# Mutating a nanobody against an ABM domain-containing protein

The target was an ABM domain-containing protein.

Target sequence: MSNIVELASFYLKKEVSLPDFFQVSDKFNSEFLSVQKGYISRKLLVNGEKWLDLVIWETMEDAQNAVKEFYNSKPALEYASFMLENEGDLLHFSVQKSY

Starting nanobody, numbered sequentially along its chain: QVQLQESGGGLVQAGGSLRLSCAASGSTSGIYRMDWDRQAPGKQRELVATIRRDGSTEYADSVKGRFTISRDNAKNTVYLQMNSLKPEDTAVYYCNAKLLFRTADGSEYWGQGTQVTVSS

Predicted starting complex, target first:
Amino acid sequence: MSNIVELASFYLKKEVSLPDFFQVSDKFNSEFLSVQKGYISRKLLVNGEKWLDLVIWETMEDAQNAVKEFYNSKPALEYASFMLENEGDLLHFSVQKSY
Amino acid sequence: QVQLQESGGGLVQAGGSLRLSCAASGSTSGIYRMDWDRQAPGKQRELVATIRRDGSTEYADSVKGRFTISRDNAKNTVYLQMNSLKPEDTAVYYCNAKLLFRTADGSEYWGQGTQVTVSS
């Protein structure tokens, strides 16, 4: 079975404090992501103003279930409230080769 | 795909009330934000009210205190309670659903609109 790479890109709301954002990101990770079935790892990345959550999942089903549960999770929605709505992309890729 | 169906529009006397409904169907689990917009003849479409997945709401200044947006999650339905209606509220009212992230299937959906006419 190939692992799944999730790429969730977004922009922050203009007046967001980075310390506050990292605080809700930490809570999102500990209370939501780390307890999801099939969660492997996360990197929170930035290039300029564009942010990227890179998440590795065991299976596509696990990744898709986590997306559904995201919208029912208080810490996930609090994390999401820092983002500009409808400005990012959510993509899932199946790993074909690792080098 | 998400489909939106508005209802509850009609003709009402100034000072009266109407309740609009927007029922969402299809792949609704990813809806993060629901809006009511309106467009009067010859004017730009304007945002009237917003409700987000976490229950937070926002209103245009022109409707604050008179309009209330609410949601029934069990029915996947959003409501707009419009009280103390004025002739200036006459417009086509549109329901709009937004996802947090764009996906291959899209990120924003619109209803067909429902006419509200407030007579003086």

Every structure and every effect on binding described here was predicted by computation rather than measured.

## Arg53Val

Arg53Val, in CDR2, left the nanobody about as likely to bind, by the model. Arginine had packed against target Tyr71 and Leu77 and hydrogen-bonded to Asn72 and the Tyr71 backbone. Valine kept only the Leu77 contact, suggesting that those hydrogen bonds added little overall. The starting design remained the template, the best design so far and the basis for further mutation.

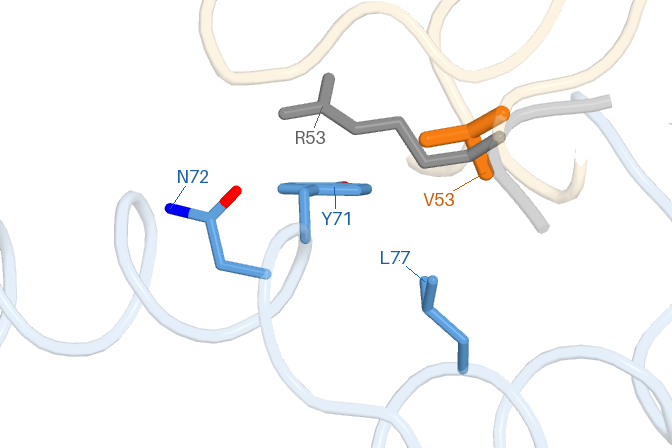
Arg53Val beside target Tyr71, Asn72 and Leu77, with the old side chain gray, the new one orange and target residues blue. The close-ups each come from a single predicted structure, whose polar contacts are dashed; the text follows the consensus of the predictions, so the two can differ.

## Gly30Gln

The CDR1 mutation Gly30Gln gave a better predicted binder. Glycine had only grazed target Tyr71, whereas glutamine lay against both Val67 and Tyr71, probably helping by covering nonpolar helix surface that glycine could not reach. This variant became the template.

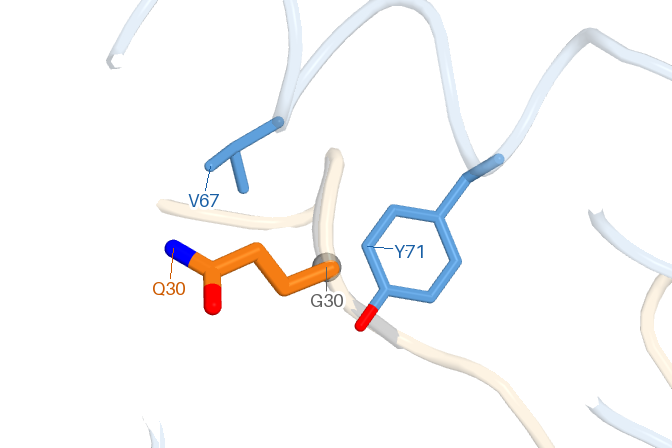
Gly30Gln with target Val67 and Tyr71.

## Gln30Tyr

With Gln30Tyr, the nanobody was neither a better nor a poorer predicted binder. The ring retained the contacts with target Val67 and Tyr71 and also reached Lys68, but glutamine apparently supplied the useful packing already. Gln30 stayed.

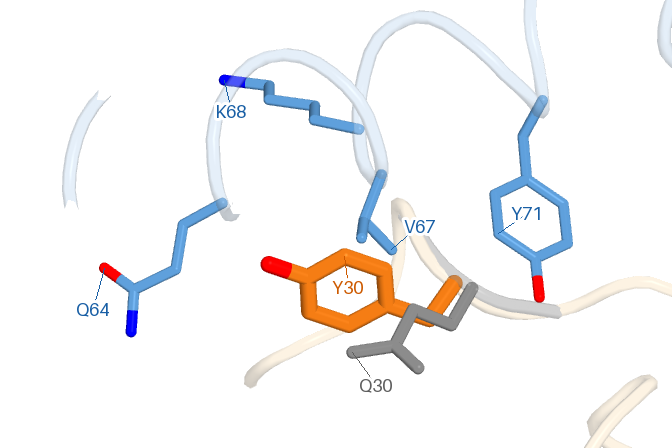
Gln30Tyr with target Gln64, Val67, Lys68 and Tyr71.

## Leu100Val

In CDR3, Leu100Val made binding less likely, by the model. The backbone hydrogen bond with target Asn86 survived, but packing moved from Phe70 and Glu85 to Tyr71 and Ala80. Valine may have been too short to reach Phe70, and new hydrogen bonds to target Tyr71 and Asn86 did not compensate. The template kept leucine.

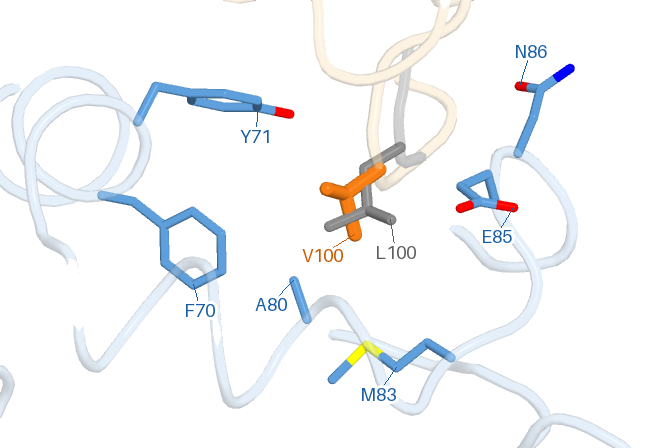
Leu100Val among target Phe70, Tyr71, Ala80, Glu85 and Asn86.

## Ser29Phe

Ser29Phe, in CDR1, produced a poorer predicted binder and was dropped. Serine had lightly brushed target Lys68 and Tyr71, while phenylalanine found no consistent partner. Binder Gln30 and Tyr32 both lost their packing against Tyr71, so the bulky ring may have disturbed how the loop sat.

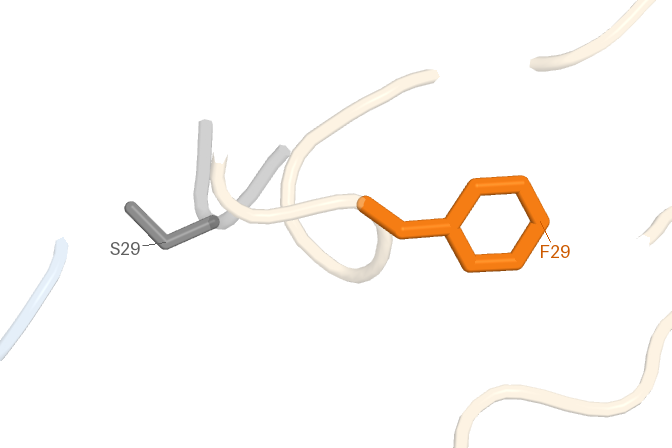
Ser29Phe, with the old binder superimposed on the new pose.

## Leu99Phe

The CDR3 variant Leu99Phe was more likely to bind, by the model, and became the template. Both leucine and phenylalanine made only glancing contact with target Asn86, so direct contacts did not explain the gain. Binder Ser107 acquired a backbone hydrogen bond to Asn86, hinting at an indirect effect on loop shape.

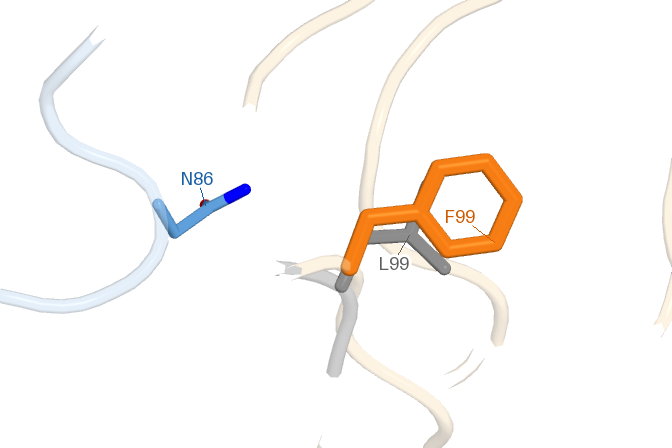
Leu99Phe near target Asn86.

## Arg53Asn

A poorer predicted binder resulted from Arg53Asn, and arginine stayed. Like valine earlier, asparagine touched target Leu77 but gave up Tyr71 and Asn72. Since valine had been tolerated, the likely difference was that a short polar amide suited the leucine surface less well than a hydrocarbon did.

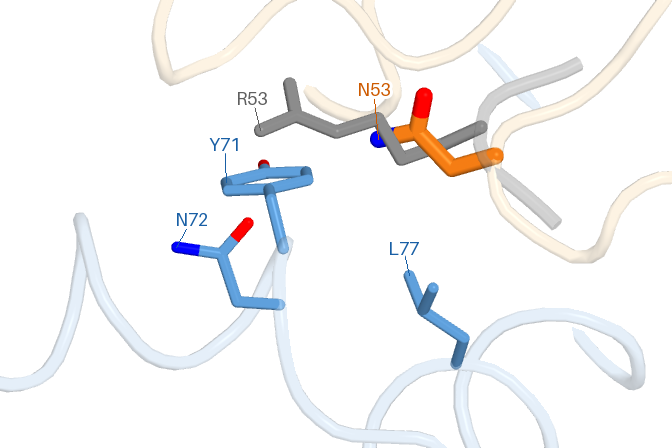
Arg53Asn with target Tyr71, Asn72 and Leu77.

## Phe101Ser

Phe101Ser, in CDR3, left the nanobody far less likely to bind, by the model, and was discarded. Phenylalanine had nestled among target Ala8, Phe10, Met83, Gly88, Asp89 and Leu90. With serine, no reliable binding arrangement emerged. The ring probably anchored the interface in a largely hydrophobic site that a small polar residue could not fill.

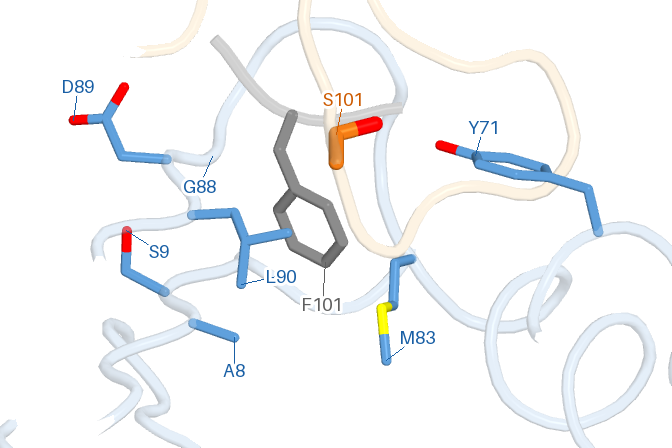
Phe101Ser among target Ala8, Met83, Gly88, Asp89 and Leu90.

## Arg53Val, Lys98Arg and Ala104Pro

Together, Arg53Val, Lys98Arg and Ala104Pro made a better predicted binder. Val53 lost arginine's hydrogen bonds but still packed against target Tyr71 and Leu77. In CDR3, residue 98 had no lasting target contact before or after, whereas Pro104 met Leu91 on a target strand that alanine had not engaged.

Proline may have added nonpolar contact while stiffening the loop, but its contribution was not isolated. All three mutations entered the template.

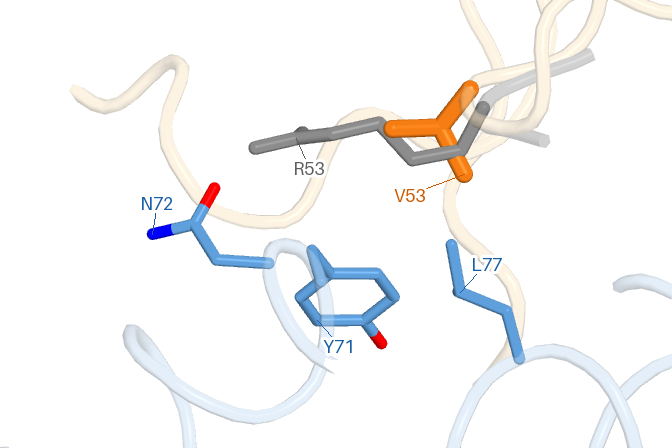
Arg53Val in the combined variant, with target Tyr71, Asn72 and Leu77.

## Glu108Gln

The modelled likelihood of binding hardly moved with Glu108Gln. This CDR3 position went from no stable contact to skimming target Asn86, so its charge seemed to matter little. The template was unchanged.

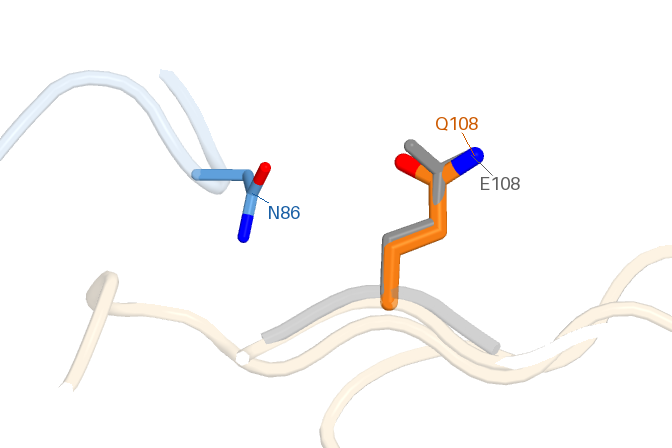
Glu108Gln near target Asn86.

## Ser29Val, Gln30Leu and Phe99Leu

Combining Ser29Val, Gln30Leu and Phe99Leu gave a far poorer predicted binder. Residue 29 traded packing against target Lys68 for a backbone hydrogen bond to Tyr71, Leu30 added contact with Phe70, and Leu99 still bonded to Asn86 through its backbone.

The nanobody also shifted on the target, breaking the salt bridge from its Arg52 to Glu85 and drawing its Tyr32 and Val53 off Tyr71. Those losses may have outweighed the new contacts. None of the mutations was kept.

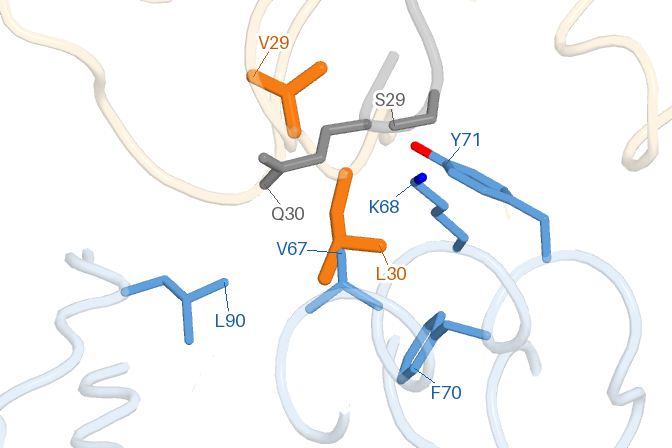
Gln30Leu and Ser29Val with target Val67, Lys68, Phe70 and Tyr71.

## Gln30Gly, Val53Tyr and Phe99Leu

By the model, the variant carrying Gln30Gly, Val53Tyr and Phe99Leu was much less likely to bind. Gly30 surrendered the packing against target Val67 and Tyr71, Tyr53 held only Leu77, and Leu99 lost the backbone hydrogen bond to Asn86. Reversing two earlier gains plausibly contributed, although the effect of Tyr53 could not be separated. The template stood.

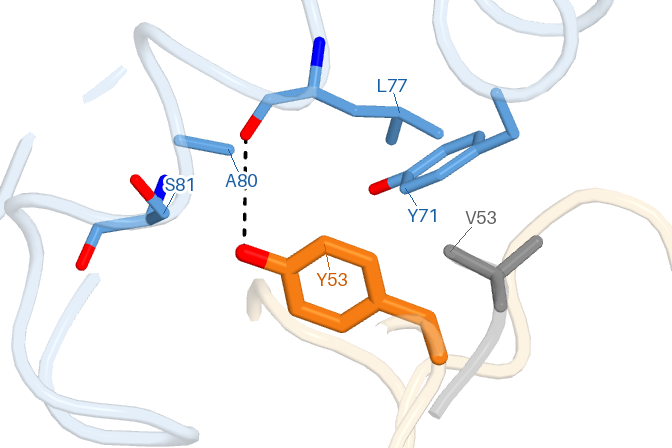
Val53Tyr with target Tyr71, Leu77, Ala80 and Ser81.

## Gln30Arg, Leu100Phe and Ser107His

Gln30Arg, Leu100Phe and Ser107His jointly yielded a much poorer predicted binder and were set aside. Arg30 hydrogen-bonded to target Gln64 but left Tyr71, and His107 lost serine's hydrogen bonds to Asn86. Phe100 exchanged target Phe70 for Tyr71 and Met83, while binder Phe101 lost contact with Phe10 and Met83. The new ring may have crowded its neighbor, though any of the mutations could have contributed.

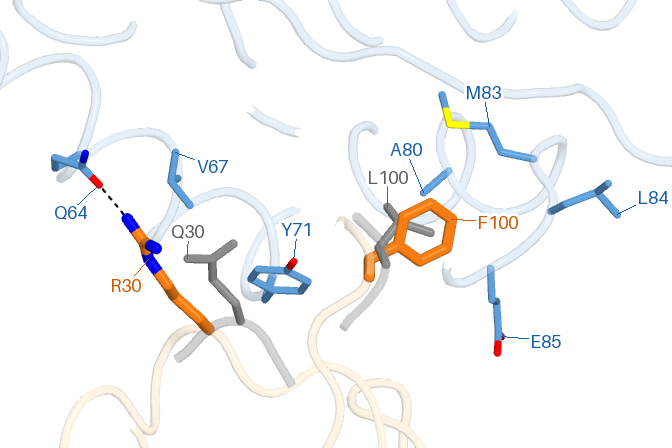
Leu100Phe and Gln30Arg with target Gln64, Val67, Tyr71, Ala80, Met83 and Glu85.

## Arg33Trp, Phe99Leu and Leu100Trp

Binding became far less likely, by the model, with Arg33Trp, Phe99Leu and Leu100Trp. In the template, Arg33 of CDR1 formed a salt bridge with target Glu85, Phe99 bonded to Asn86, and Leu100 fitted against Phe70, Ala80 and Glu85. The variant could not be placed on the target with confidence, perhaps because of lost charge pairing and excess bulk. It was not carried forward.

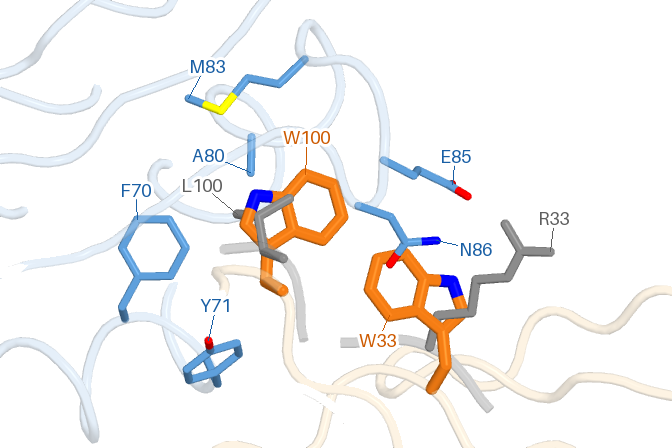
Leu100Trp and Arg33Trp with target Phe70, Ala80, Glu85 and Asn86.

## Tyr32Gln, Arg33Ser and Arg102Thr

The variant with Tyr32Gln, Arg33Ser and Arg102Thr was a far poorer predicted binder and was rejected. Binder Tyr32 had rested against target Tyr71, Ala80 and Glu85, and Arg33 had paired with Glu85. Arg102, in CDR3, had run along target residues 86 to 90, making backbone hydrogen bonds and a salt bridge with Asp89.

No dependable complex emerged for the replacements. Removing two positive charges opposite this acidic stretch was a plausible cause, as was losing the aromatic ring.

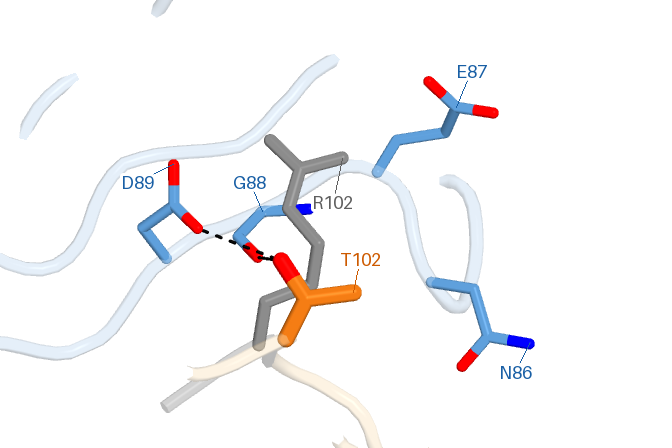
Arg102Thr with target Asn86, Glu87, Gly88 and Asp89.

## Ser29Gly, Arg33Asn and Phe99Trp

Ser29Gly, Arg33Asn and Phe99Trp together made the nanobody much less likely to bind, by the model. Gly29 lost contact with target Lys68, while Trp99 maintained backbone bonding to Asn86. Asn33 offered target Glu85 a neutral hydrogen bond in place of a salt bridge, and binder Arg52 lost its own bridge, although Arg98 formed one instead. Disrupted charge pairing may have contributed, alongside a more flexible CDR1. The template was retained.

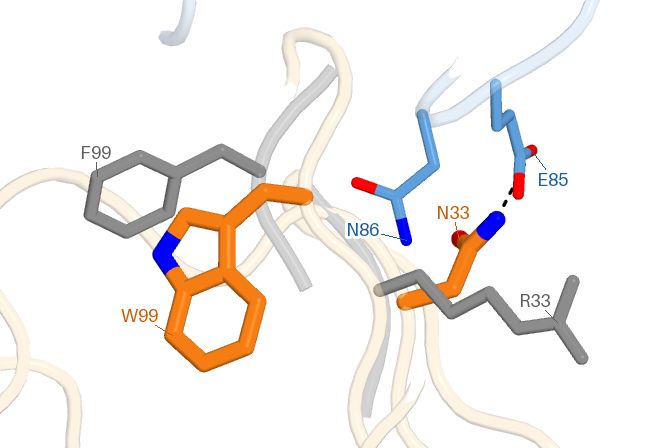
Phe99Trp and Arg33Asn with target Glu85 and Asn86.

## Asp105Glu

Asp105Glu, in CDR3, gave a comparable predicted binder and was not adopted. Neither side chain engaged the target consistently, which probably explained why a longer residue of the same charge made little difference.

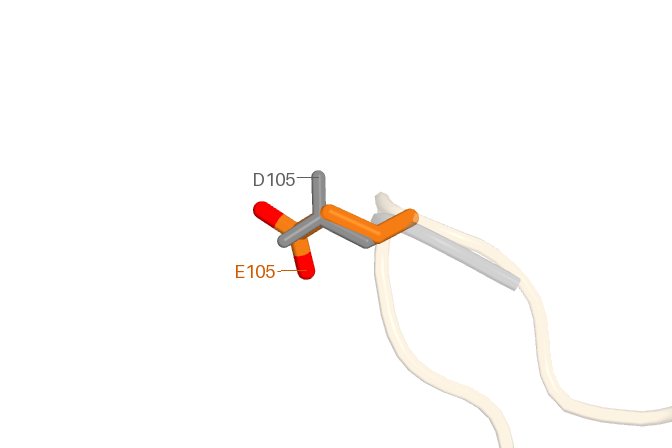
Asp105Glu, with no target residue near enough to show.

## The final design

The best design overall carried Gly30Gln, Arg53Val, Lys98Arg, Leu99Phe and Ala104Pro. It was a far better predicted binder than the starting nanobody, and its interface was modelled with confidence.

Final sequence: QVQLQESGGGLVQAGGSLRLSCAASGSTSQIYRMDWDRQAPGKQRELVATIRVDGSTEYADSVKGRFTISRDNAKNTVYLQMNSLKPEDTAVYYCNARFLFRTPDGSEYWGQGTQVTVSS

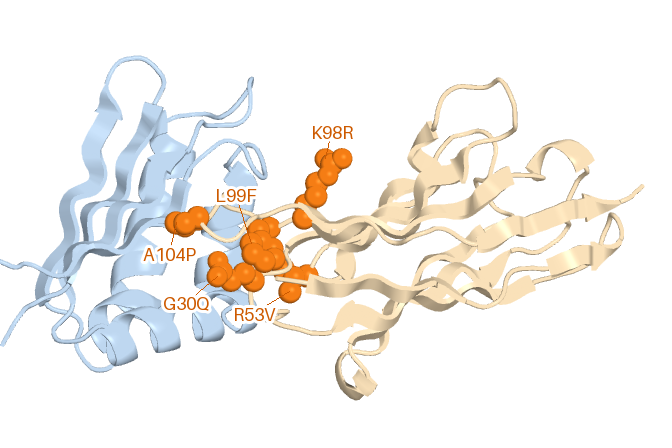
The final complex, with the target pale blue, the binder pale orange and side chains that differ from the start as orange spheres.

## What this target wants from a binder

In CDR3, the predictions favored an aromatic anchor, Phe101, against target Ala8, Phe10, Met83 and Leu90, with leucine at position 100 reaching Phe70. Phenylalanine was preferred to leucine at 99, and the best design had small, polar Ser107 bonding to target Asn86 and Pro104 against Leu91.

Opposite the target's acidic residues, the favored designs kept positive charge: binder Arg33 and Arg52 for Glu85, and Arg102 for Asp89. That evidence came from contacts and combined mutations only. On the target helices, the predictions favored covering Val67, Tyr71, Leu77 and Ala80, using glutamine or tyrosine at binder position 30, tyrosine at 32, and valine or arginine at 53.

The predictions argued against serine at binder position 101, valine at 100, asparagine at 53 and phenylalanine at 29. They also disfavored combinations that removed Arg33 or put a large ring at 100.